A binder for this site on gammaproteobacterial ferritin faces a mixed chemical problem: aromatic and aliphatic side chains, which favor burial, lie among charged groups and backbone atoms that need polar partners once water is displaced. The binder considered here is an antibody Fv. Every structure is computed, and every binding outcome is inferred from those structures rather than measured.

The target sequence is: MLKTDMIDKLNEQMNLELYSSLLYQQMSAWCSYHSFEGAAAFLRRHAQEEMTHMQRLFDYLTDTGSLPRINAIASPFAEYASLDELFRQTYEHEQLINAKK

The starting Fv is: VH: DVQLQESGPSLVKPSQTLSLTCSVTGDSIEFGIWSWIRKFPGNRLEYMGYVYSDDFAFYNPSLKSRISITRDTSKNQYYLDLNSVTTEDTATYYCANLYRDYWGQGTLVTVSA VL: DIVLTQSPATLSVTPGNSVSLSCRASQSVSNYLHWYQQKSHESPRLLIKYATESLSGIPSRFSGSGSGTDFTLSINSVETEDFGMYFCQQSRNELFTFGGGTKLEIK

Here is the predicted structure of the unmutated complex.
């Protein structure tokens, strides 16, 4: 049995992984639109990796008797000034996610 | 002030690997895209590729089987490795971030027996 | 590959006169076209970004125009320090390409 504060932390982490997956998917769409197909493929794979991480936390919560809760999700930014700026934003997002862990 | 500086051998024999280092000061290579570009005799510029992360780099398809661009964020350096060089790889090699107008001074690499 | 064709290959000009350098793309690059100057023994320097955008520290005599496939770099009242190579570069896709260059030289 998981303690309540652990359940809350795991559920928060699950939602962060879900948001990260959606953000990278949106970035991949921007890259494809601008013909950055190498970057688009990478970001799509990265979005899938984040979804896998989310699913593992979801399954762990379920397997230990908890109800996973998906929170309200903000729309990811869809516009970027350049590929360089897009990859600055991916870096900053990863730093933010690591700080919350 | 941001500074990029290329380092490595000026002479490489055919069939060997050309290895160059870009040392970056004044900005972090942990974000953005960091490129290698070469200028052949006759002033033709060729974009070689960029590195973003330990898991992602983009390469010019014409070089894809021979090129590797990697980084070491703890040293704030990124690298070019070009395998199986020929005399046609003789060029001035630049490290750069084109979006920020950062360029190294360039290093001439001659491939000769 | 998006091919950028620059013309003329060499442009001889008397200082004080104005010139235009051409860059044509093999397919539309929208406004993702940039101009560089490279003087002997120096690294390239960005003059104009996104076809028309001026940069801090670049003399106002440099201007860019065009979109799609046809682009022009204009230099009003050429100065002796302006002689050297000029390249266009596209960033419409990940395989950035450069034009073959225009050499600007004293007449």
């Amino acid at each position: 049995m998981l303690k309540t504060d652990m359940i809350d932390k795991l559920n928060e982490q699950m939602n962060l992984e879900l948001y990260s997956s959606l953000l990278y998917q949106q970035m991949s769409a921007w890259c494809s639109y601008h013909s950055f197909e190498g970057a688009a493929a990478f970001l799509r794979r990265h979005a899938q990796e984040e979804m896998t991480h989310m699913q593992r936390l979801f399954d762990y919560l379920t397997d230990t008797g908890s109800l996973p809760r998906i929170n309200a999700i903000a729309s990811p930014f869809a516009e970027y000034a350049s590929l360089d700026e897009l990859f600055r934003q991916t870096y900053e997002h990863e730093q933010l996610i690591n700080a919350k862990k | 002030d941001v500074q990029l500086q290329e380092s490595g051998p000026s002479l490489v024999k055919p069939s060997q690997t050309l290895s160059l280092t870009c040392s970056v000061t004044g900005d972090s290579i942990e974000f953005g895209i960091w490129s290698w570009i070469r200028k052949f005799p006759g002033n033709r510029l060729e974009y070689m590729g960029y590195v973003y992360s330990d898991d992602f780099a983009f390469y010019n398809p014409s070089l894809k089987s021979r090129i590797s661009i990697t980084r070491d964020t703890s040293k704030n350096q990124y690298y070019l490795d070009l395998n199986s060089v020929t005399t046609e790889d003789t060029a001035t090699y630049y490290c750069a971030n084109l979006y920020r107008d950062y360029w190294g001074q360039g290093t001439l690499v001659t491939v000769s027996a | 590959d998006i091919v950028l064709t620059q013309s003329p290959a060499t442009l001889s000009v008397t200082p004080g006169n104005s010139v235009s350098l051409s860059c044509r793309a093999s397919q539309s690059v929208s406004n993702y076209l940039h101009w560089y100057q490279q003087k002997s023994h120096e690294s390239p320097r960005l003059l104009i970004k996104y076809a028309t955008e001026s940069l801090s520290g670049i003399p106002s005599r440099f201007s860019g125009s065009g979109s799609g496939t046809d682009f022009t770099l204009s230099i009003n009242s050429v100065e002796t320090e302006d002689f050297g190579m000029y390249f266009c570069q596209q960033s419409r896709n990940e395989l950035f390409t450069f034009g073959g260059g225009t050499k600007l030289e004293i007449k």

Binder residues are marked HC (heavy chain) or LC (light chain) and numbered sequentially along each chain; unmarked residues belong to ferritin. Each candidate is built on and compared with the template, the best design so far, and its mutations are kept only if it replaces that template.

The first candidate changes HC Arg100, which forms a salt bridge with Asp84, to Gly, and LC Phe96, which grazes Phe36, to Tyr. It is predicted to lose much of its affinity. The new tyrosine remains peripheral, while glycine makes no lasting contact, so the missing salt bridge is the likelier cause.

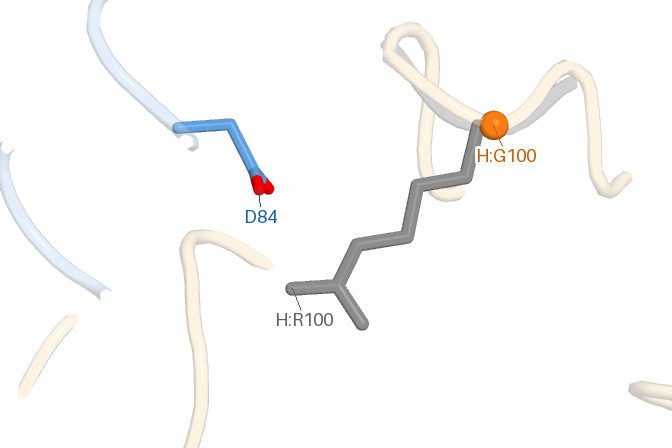
HC Arg100 to Gly is shown beside Asp84, with the old side chain gray, the new residue orange and the target blue. Only one of the repeated predictions is pictured each time, with dashes for its possible hydrogen bonds; the discussion ignores those that don't recur across predictions.

HC Phe31 to Ile alters a CDR-H1 contact with Arg88 and Tyr91, and accompanies HC Asp54 to Glu, at a position without a stable partner. This candidate shows improved predicted binding and becomes the template. Isoleucine keeps both contacts and glutamate stays free, while HC Ile33 gains Leu83 and HC Glu30 loses its hydrogen bond to Tyr91. The smaller side chain may let the loop settle better, though neither mutation is isolated.

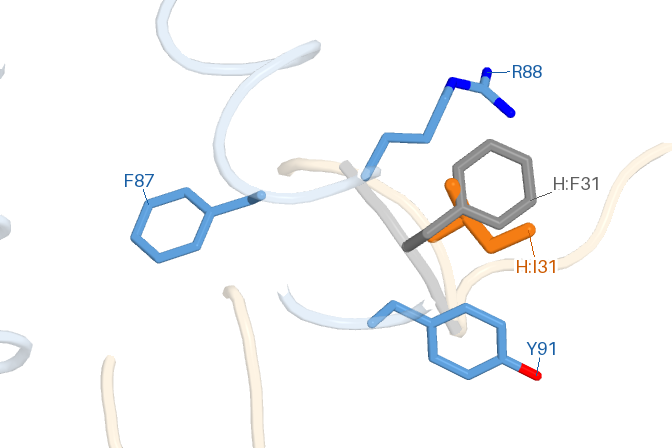
HC Phe31 to Ile is shown with Phe87, Arg88 and Tyr91.

HC Tyr99 rests against Ser82 and Asp84, and LC Tyr50 brushes Ala81 and Ser82. When they become Lys and Phe, respectively, predicted binding declines sharply. The Fv can no longer be placed reliably; a flexible cation may be a poor substitute for the CDR-H3 ring, even beside an aspartate.

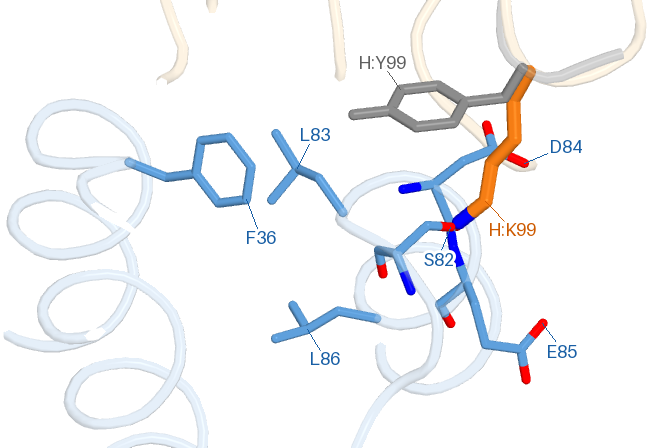
HC Tyr99 to Lys is laid onto the template's pose near Ser82, Leu83 and Asp84.

HC Ile33 to Leu is paired with LC Tyr32 to Phe. The isoleucine contacts Leu83 and Phe87 and hydrogen-bonds through its backbone to Asp84, while the tyrosine skims His34. In modelled binding, the candidate is essentially unchanged, and the template stands. Leucine preserves both nonpolar contacts, which may explain why losing the hydrogen bond and the His34 contact is tolerated.

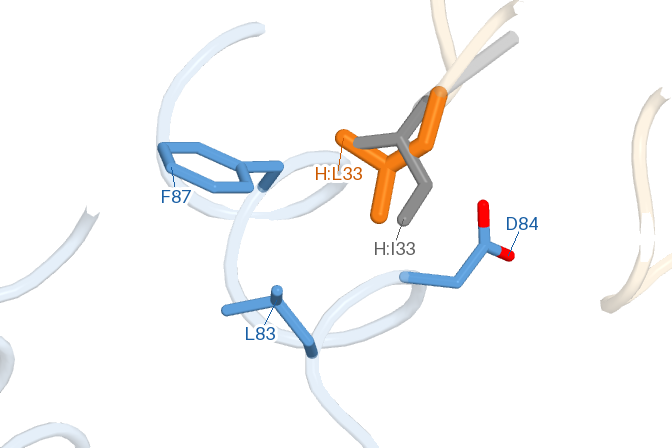
HC Ile33 to Leu is shown with Leu83, Asp84 and Phe87.

With LC Tyr50 to Thr, at the fringe near Ala81 and Ser82, and LC Arg92 to Leu, at a hydrogen bond to the His34 backbone, expected affinity falls. Threonine loses touch with ferritin, and leucine only grazes the His34 to Phe36 stretch. Its inability to donate a side-chain hydrogen bond plausibly contributes.

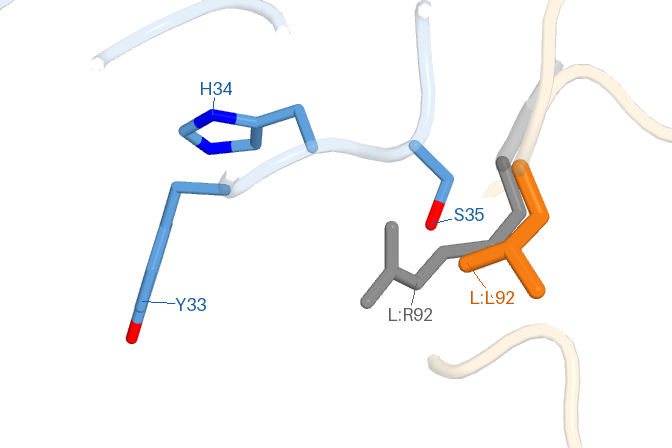
LC Arg92 to Leu is shown with Tyr33, His34 and Ser35.

Another candidate combines HC Tyr52 to Met, where the ring meets Phe42, Phe87 and Thr90, with HC Arg100 to Ser, at the Asp84 salt bridge. It loses predicted affinity. Methionine retains both phenylalanines but not Thr90, and serine finds no partner, so either loss could be responsible.

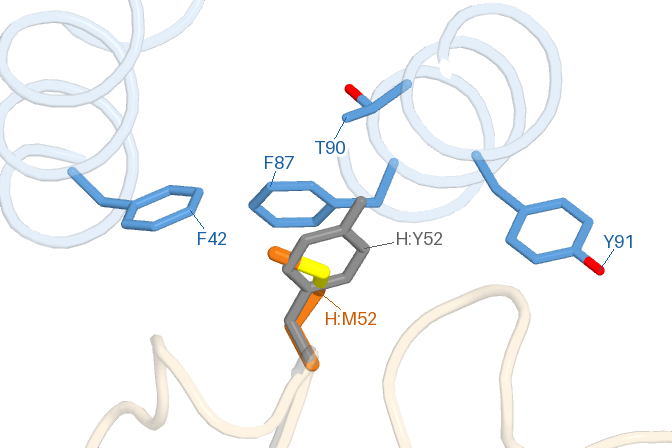
HC Tyr52 to Met is shown with Phe42, Phe87 and Thr90.

HC Ile31 to Arg, beside Arg88 and Tyr91, joins HC Tyr52 to Phe, on the phenylalanine patch, and HC Tyr99 to Phe, against Ser82 and Asp84. The candidate shows roughly unchanged computed binding and is not retained. Both rings keep their contacts, suggesting that their hydroxyls are dispensable. The arginine pairs with Glu92 but approaches Arg88, and this repulsion may offset the salt bridges gained here and elsewhere.

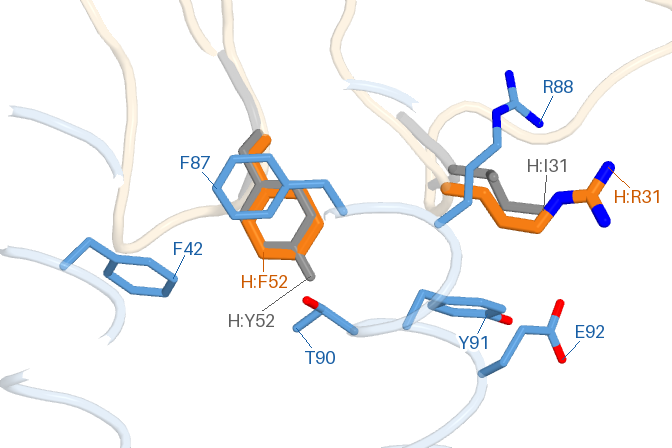
HC Tyr52 to Phe and HC Ile31 to Arg are shown with Phe42, Phe87, Arg88 and Glu92.

HC Ser53 has no stable contact, and LC Tyr32 only skims His34. When HC Ser53 to Asn and LC Tyr32 to Phe are introduced, predicted binding improves, and both enter the template. Asparagine just reaches Phe42 and phenylalanine still skims His34, contacts too slight to explain the gain.

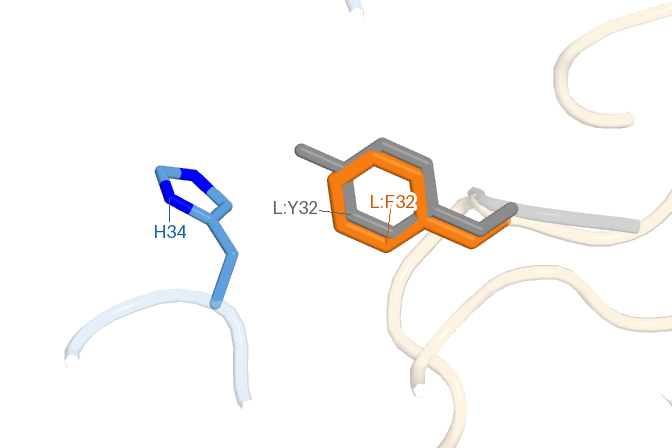
LC Tyr32 to Phe is shown beside His34.

HC Asn53 to Arg, at the edge of Phe42, comes with LC Glu94 to Pro. This CDR-L3 glutamate lies against Phe36 and Gly38 and hydrogen-bonds to the backbone of Glu37, Gly38 and Ala39. Modelled binding is severely impaired, and no dependable complex emerges. The carboxylate probably caps exposed amides at the start of a helix, which proline cannot do.

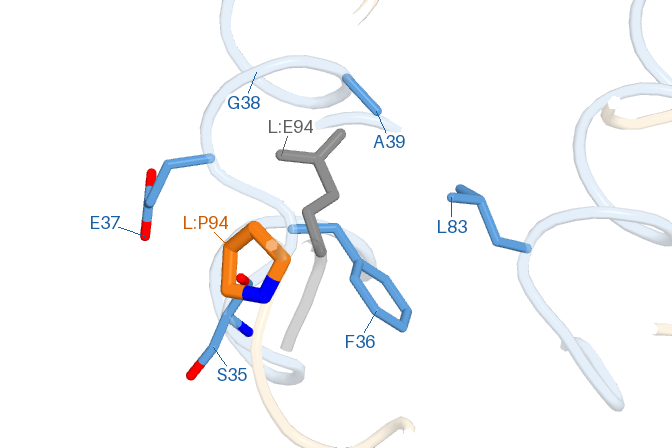
LC Glu94 to Pro is laid onto the template's pose near Glu37, Gly38 and Ala39.

The binder is next modified through LC Glu94 to Leu, at the same backbone site, and HC Glu30 to Val, which alters a contact with Tyr91. Its expected affinity falls steeply. Placement is again uncertain, and the shared loss of LC Glu94 suggests that nonpolar bulk cannot replace its hydrogen bonds.

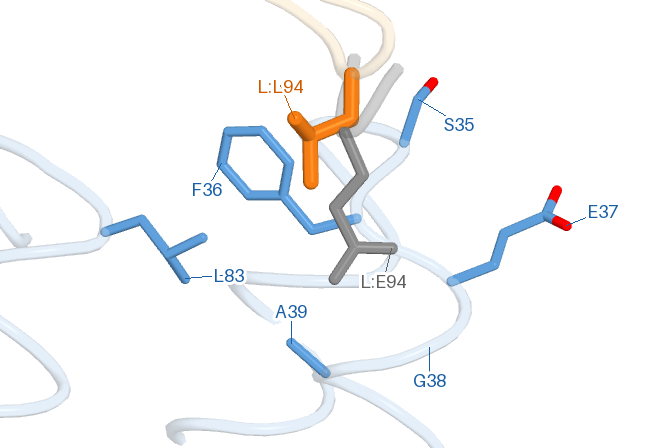
LC Glu94 to Leu is shown with Phe36, Glu37, Gly38 and Ala39.

HC Tyr52 to His and HC Tyr99 to Lys replace the rings facing the phenylalanine patch and the Ser82 and Asp84 pair, respectively. The candidate loses a great deal of predicted affinity, leaving no trustworthy contacts to inspect. Lysine is implicated again, although the more polar histidine may also contribute.

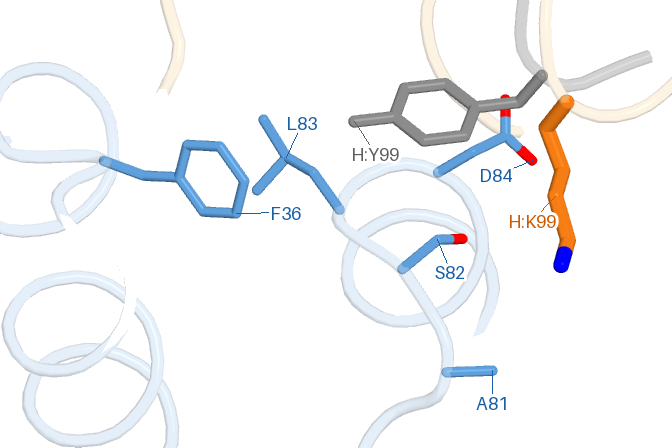
HC Tyr99 to Lys is shown with Ser82, Leu83 and Asp84.

HC Tyr52 to Glu, opposite Phe42, Phe87 and Thr90, is combined with LC Tyr50 to Val, at its light contact with Ala81 and Ser82. This candidate shows greatly reduced computed binding. Its orientation is unresolved, but burying a carboxylate against aromatic rings is probably costly.

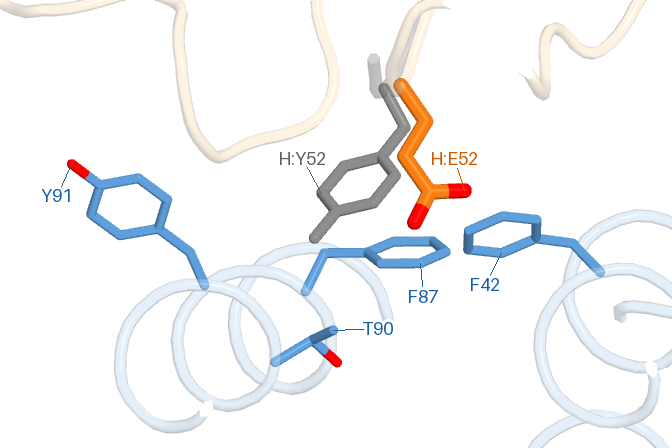
HC Tyr52 to Glu is laid onto the template's pose near Phe42, Phe87 and Thr90.

In CDR-H2, HC Tyr50 contacts Leu83, HC Asp55 brushes Phe42 and Arg45, and HC Phe56 covers Gly38, Ala39, Phe42 and Phe87. When they become Ser, Glu and Tyr, respectively, predicted binding improves, giving a new template. The tyrosine leaves Phe87 but hydrogen-bonds to the backbone of Gly38 and Ala39, and the glutamate lies against Phe42 despite nearby Glu49. Serine releases Leu83, HC Tyr52 trades Phe42 for it, and HC Ile33 loses Phe87 and its bond to Asp84. The new backbone bonds may drive the gain, but the three effects cannot be separated.

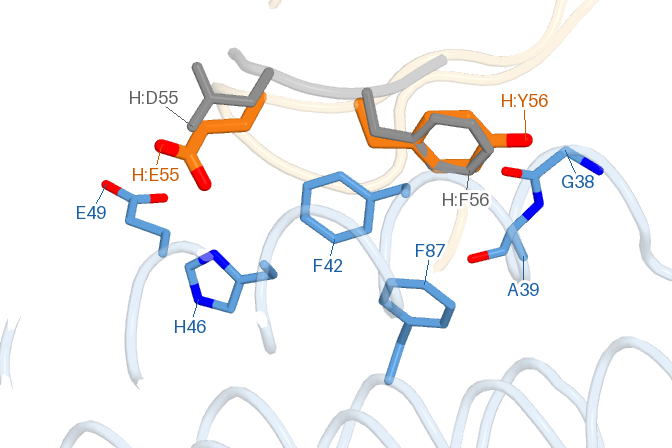
HC Phe56 to Tyr and HC Asp55 to Glu are shown with Gly38, Ala39, Phe42 and Glu49.

HC Ile33, now against Leu83 and Asp84, is changed to His, and LC Arg92, hydrogen-bonded to Ser35 and the His34 backbone, to Thr. Modelled binding is strongly impaired. Histidine gains a backbone bond to Asp84 but loses Leu83, threonine makes only glancing contacts, and HC Tyr56 loses its Gly38 bond. Both packing and polar losses probably matter.

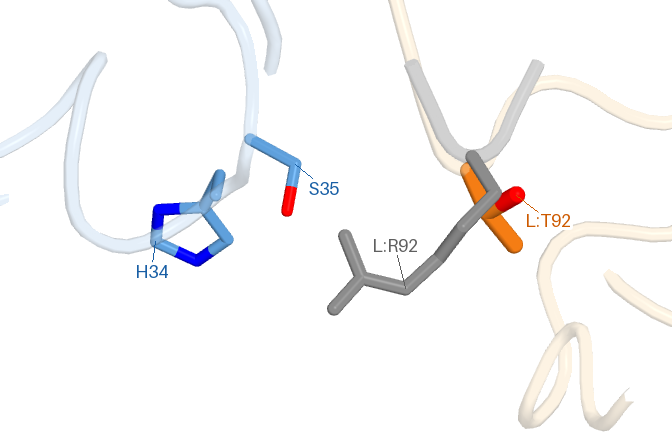
LC Arg92 to Thr is shown with His34 and Ser35.

With HC Ile33 to Asn, against Leu83 and Asp84, and HC Tyr99 to Thr, against Ser82 and Asp84, expected affinity falls sharply. Asparagine bonds to Asp84 through its backbone and threonine still touches that residue, but they relinquish Leu83 and Ser82, and HC Tyr56 again loses its Gly38 bond. Small polar residues seem to cover this surface poorly.

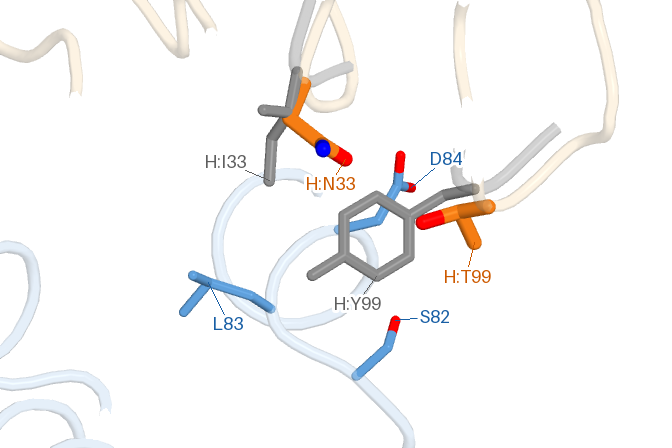
HC Tyr99 to Thr and HC Ile33 to Asn are shown with Ser82, Leu83 and Asp84.

HC Tyr52 to Met, facing Leu83 and Phe87, accompanies LC Arg92 to Met, at the bonds to His34 and Ser35. The candidate is predicted to lose substantial affinity. HC Met52 keeps only Phe87, LC Met92 forms neither hydrogen bond, and the HC Tyr56 bond to Gly38 disappears. Methionine apparently mimics the ring, the guanidinium or both inadequately.

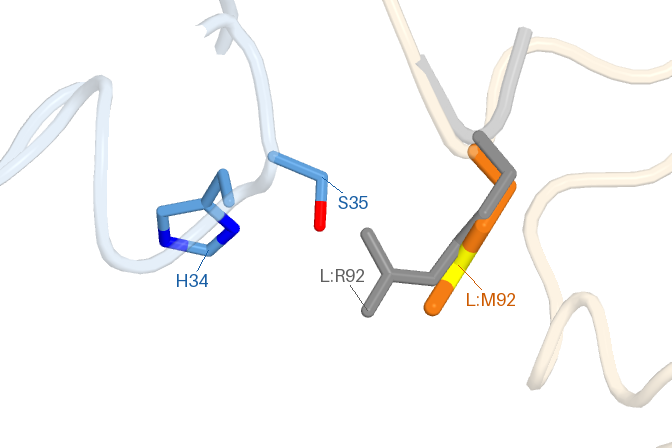
LC Arg92 to Met is shown with His34 and Ser35.

HC Tyr56, bonded to the Gly38 and Ala39 backbone, is changed to Ser, and HC Arg100, paired with Asp84 but close to Arg88, to Gln. This candidate shows far weaker computed binding. Serine retains only Phe42, and glutamine scarcely reaches Asp84, so any relief of repulsion seems outweighed by the lost interactions.

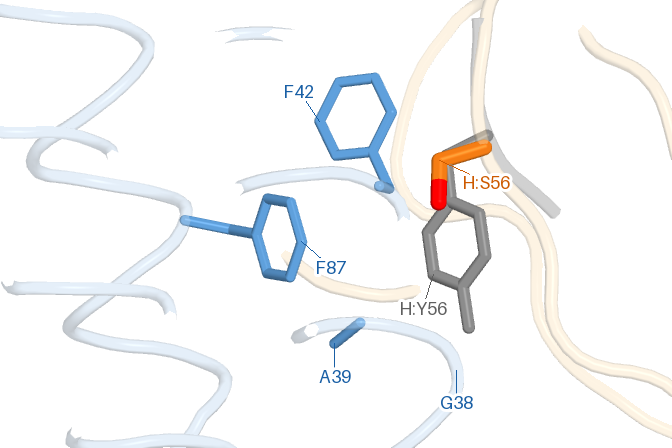
HC Tyr56 to Ser is shown with Gly38, Ala39, Phe42 and Phe87.

HC Asn53 grazes Phe42 and Phe87, and HC Glu55 lies on Phe42 near Glu49. When they revert to Ser and Asp, predicted binding declines. Both still reach Phe42, so the contacts explain little, although the longer side chains may cover it better.

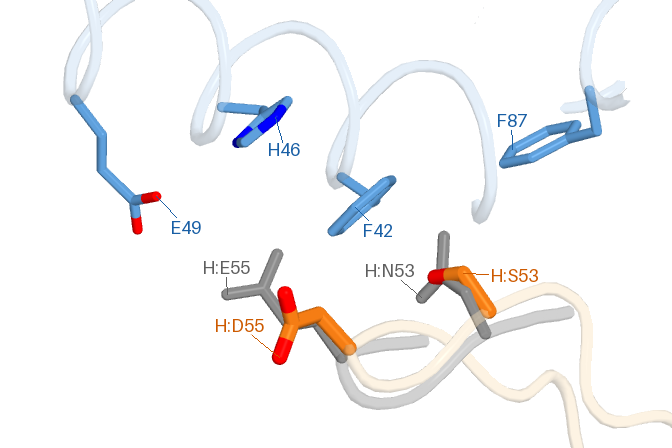
HC Glu55 to Asp and HC Asn53 to Ser are shown with Phe42, Glu49 and Phe87.

The best design overall, predicted to bind far better than the starting Fv, carries HC Phe31 to Ile, HC Tyr50 to Ser, HC Ser53 to Asn, HC Asp54 to Glu, HC Asp55 to Glu, HC Phe56 to Tyr and LC Tyr32 to Phe. Its interface is modelled with confidence.

Its sequence is: VH: DVQLQESGPSLVKPSQTLSLTCSVTGDSIEIGIWSWIRKFPGNRLEYMGSVYNEEYAFYNPSLKSRISITRDTSKNQYYLDLNSVTTEDTATYYCANLYRDYWGQGTLVTVSA VL: DIVLTQSPATLSVTPGNSVSLSCRASQSVSNFLHWYQQKSHESPRLLIKYATESLSGIPSRFSGSGSGTDFTLSINSVETEDFGMYFCQQSRNELFTFGGGTKLEIK

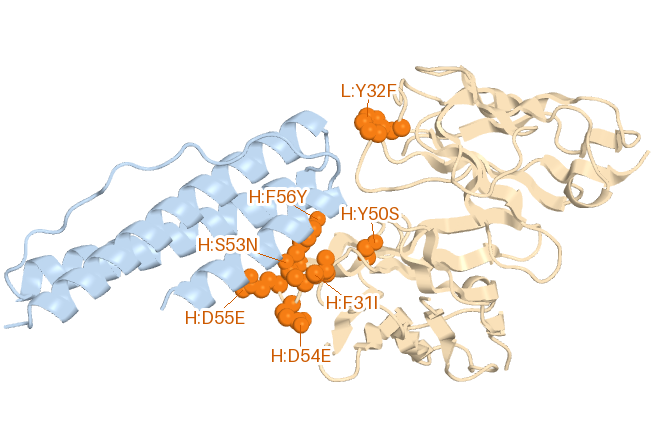
The final complex is shown with ferritin pale blue, the Fv pale orange and the mutated side chains as orange spheres.

The predictions favor a nonpolar center surrounded by specific polar partners, although every assignment rests on combined mutations. The center takes an aliphatic residue at HC 33 and Tyr or Phe at HC 52, covering Leu83 and Phe87, flanked by a ring at HC 99 and isoleucine at HC 31. Around it, the models favor HC Arg100 for Asp84, LC Arg92 for His34 and Ser35, and LC Glu94 and HC Tyr56 for the backbone of Gly38 and Ala39, with HC Asn53 and HC Glu55 beside Phe42. They disfavor charge at HC 52 or HC 99, polar residues at HC 33, and replacing the polar anchors with side chains too short or too nonpolar to make the same bonds.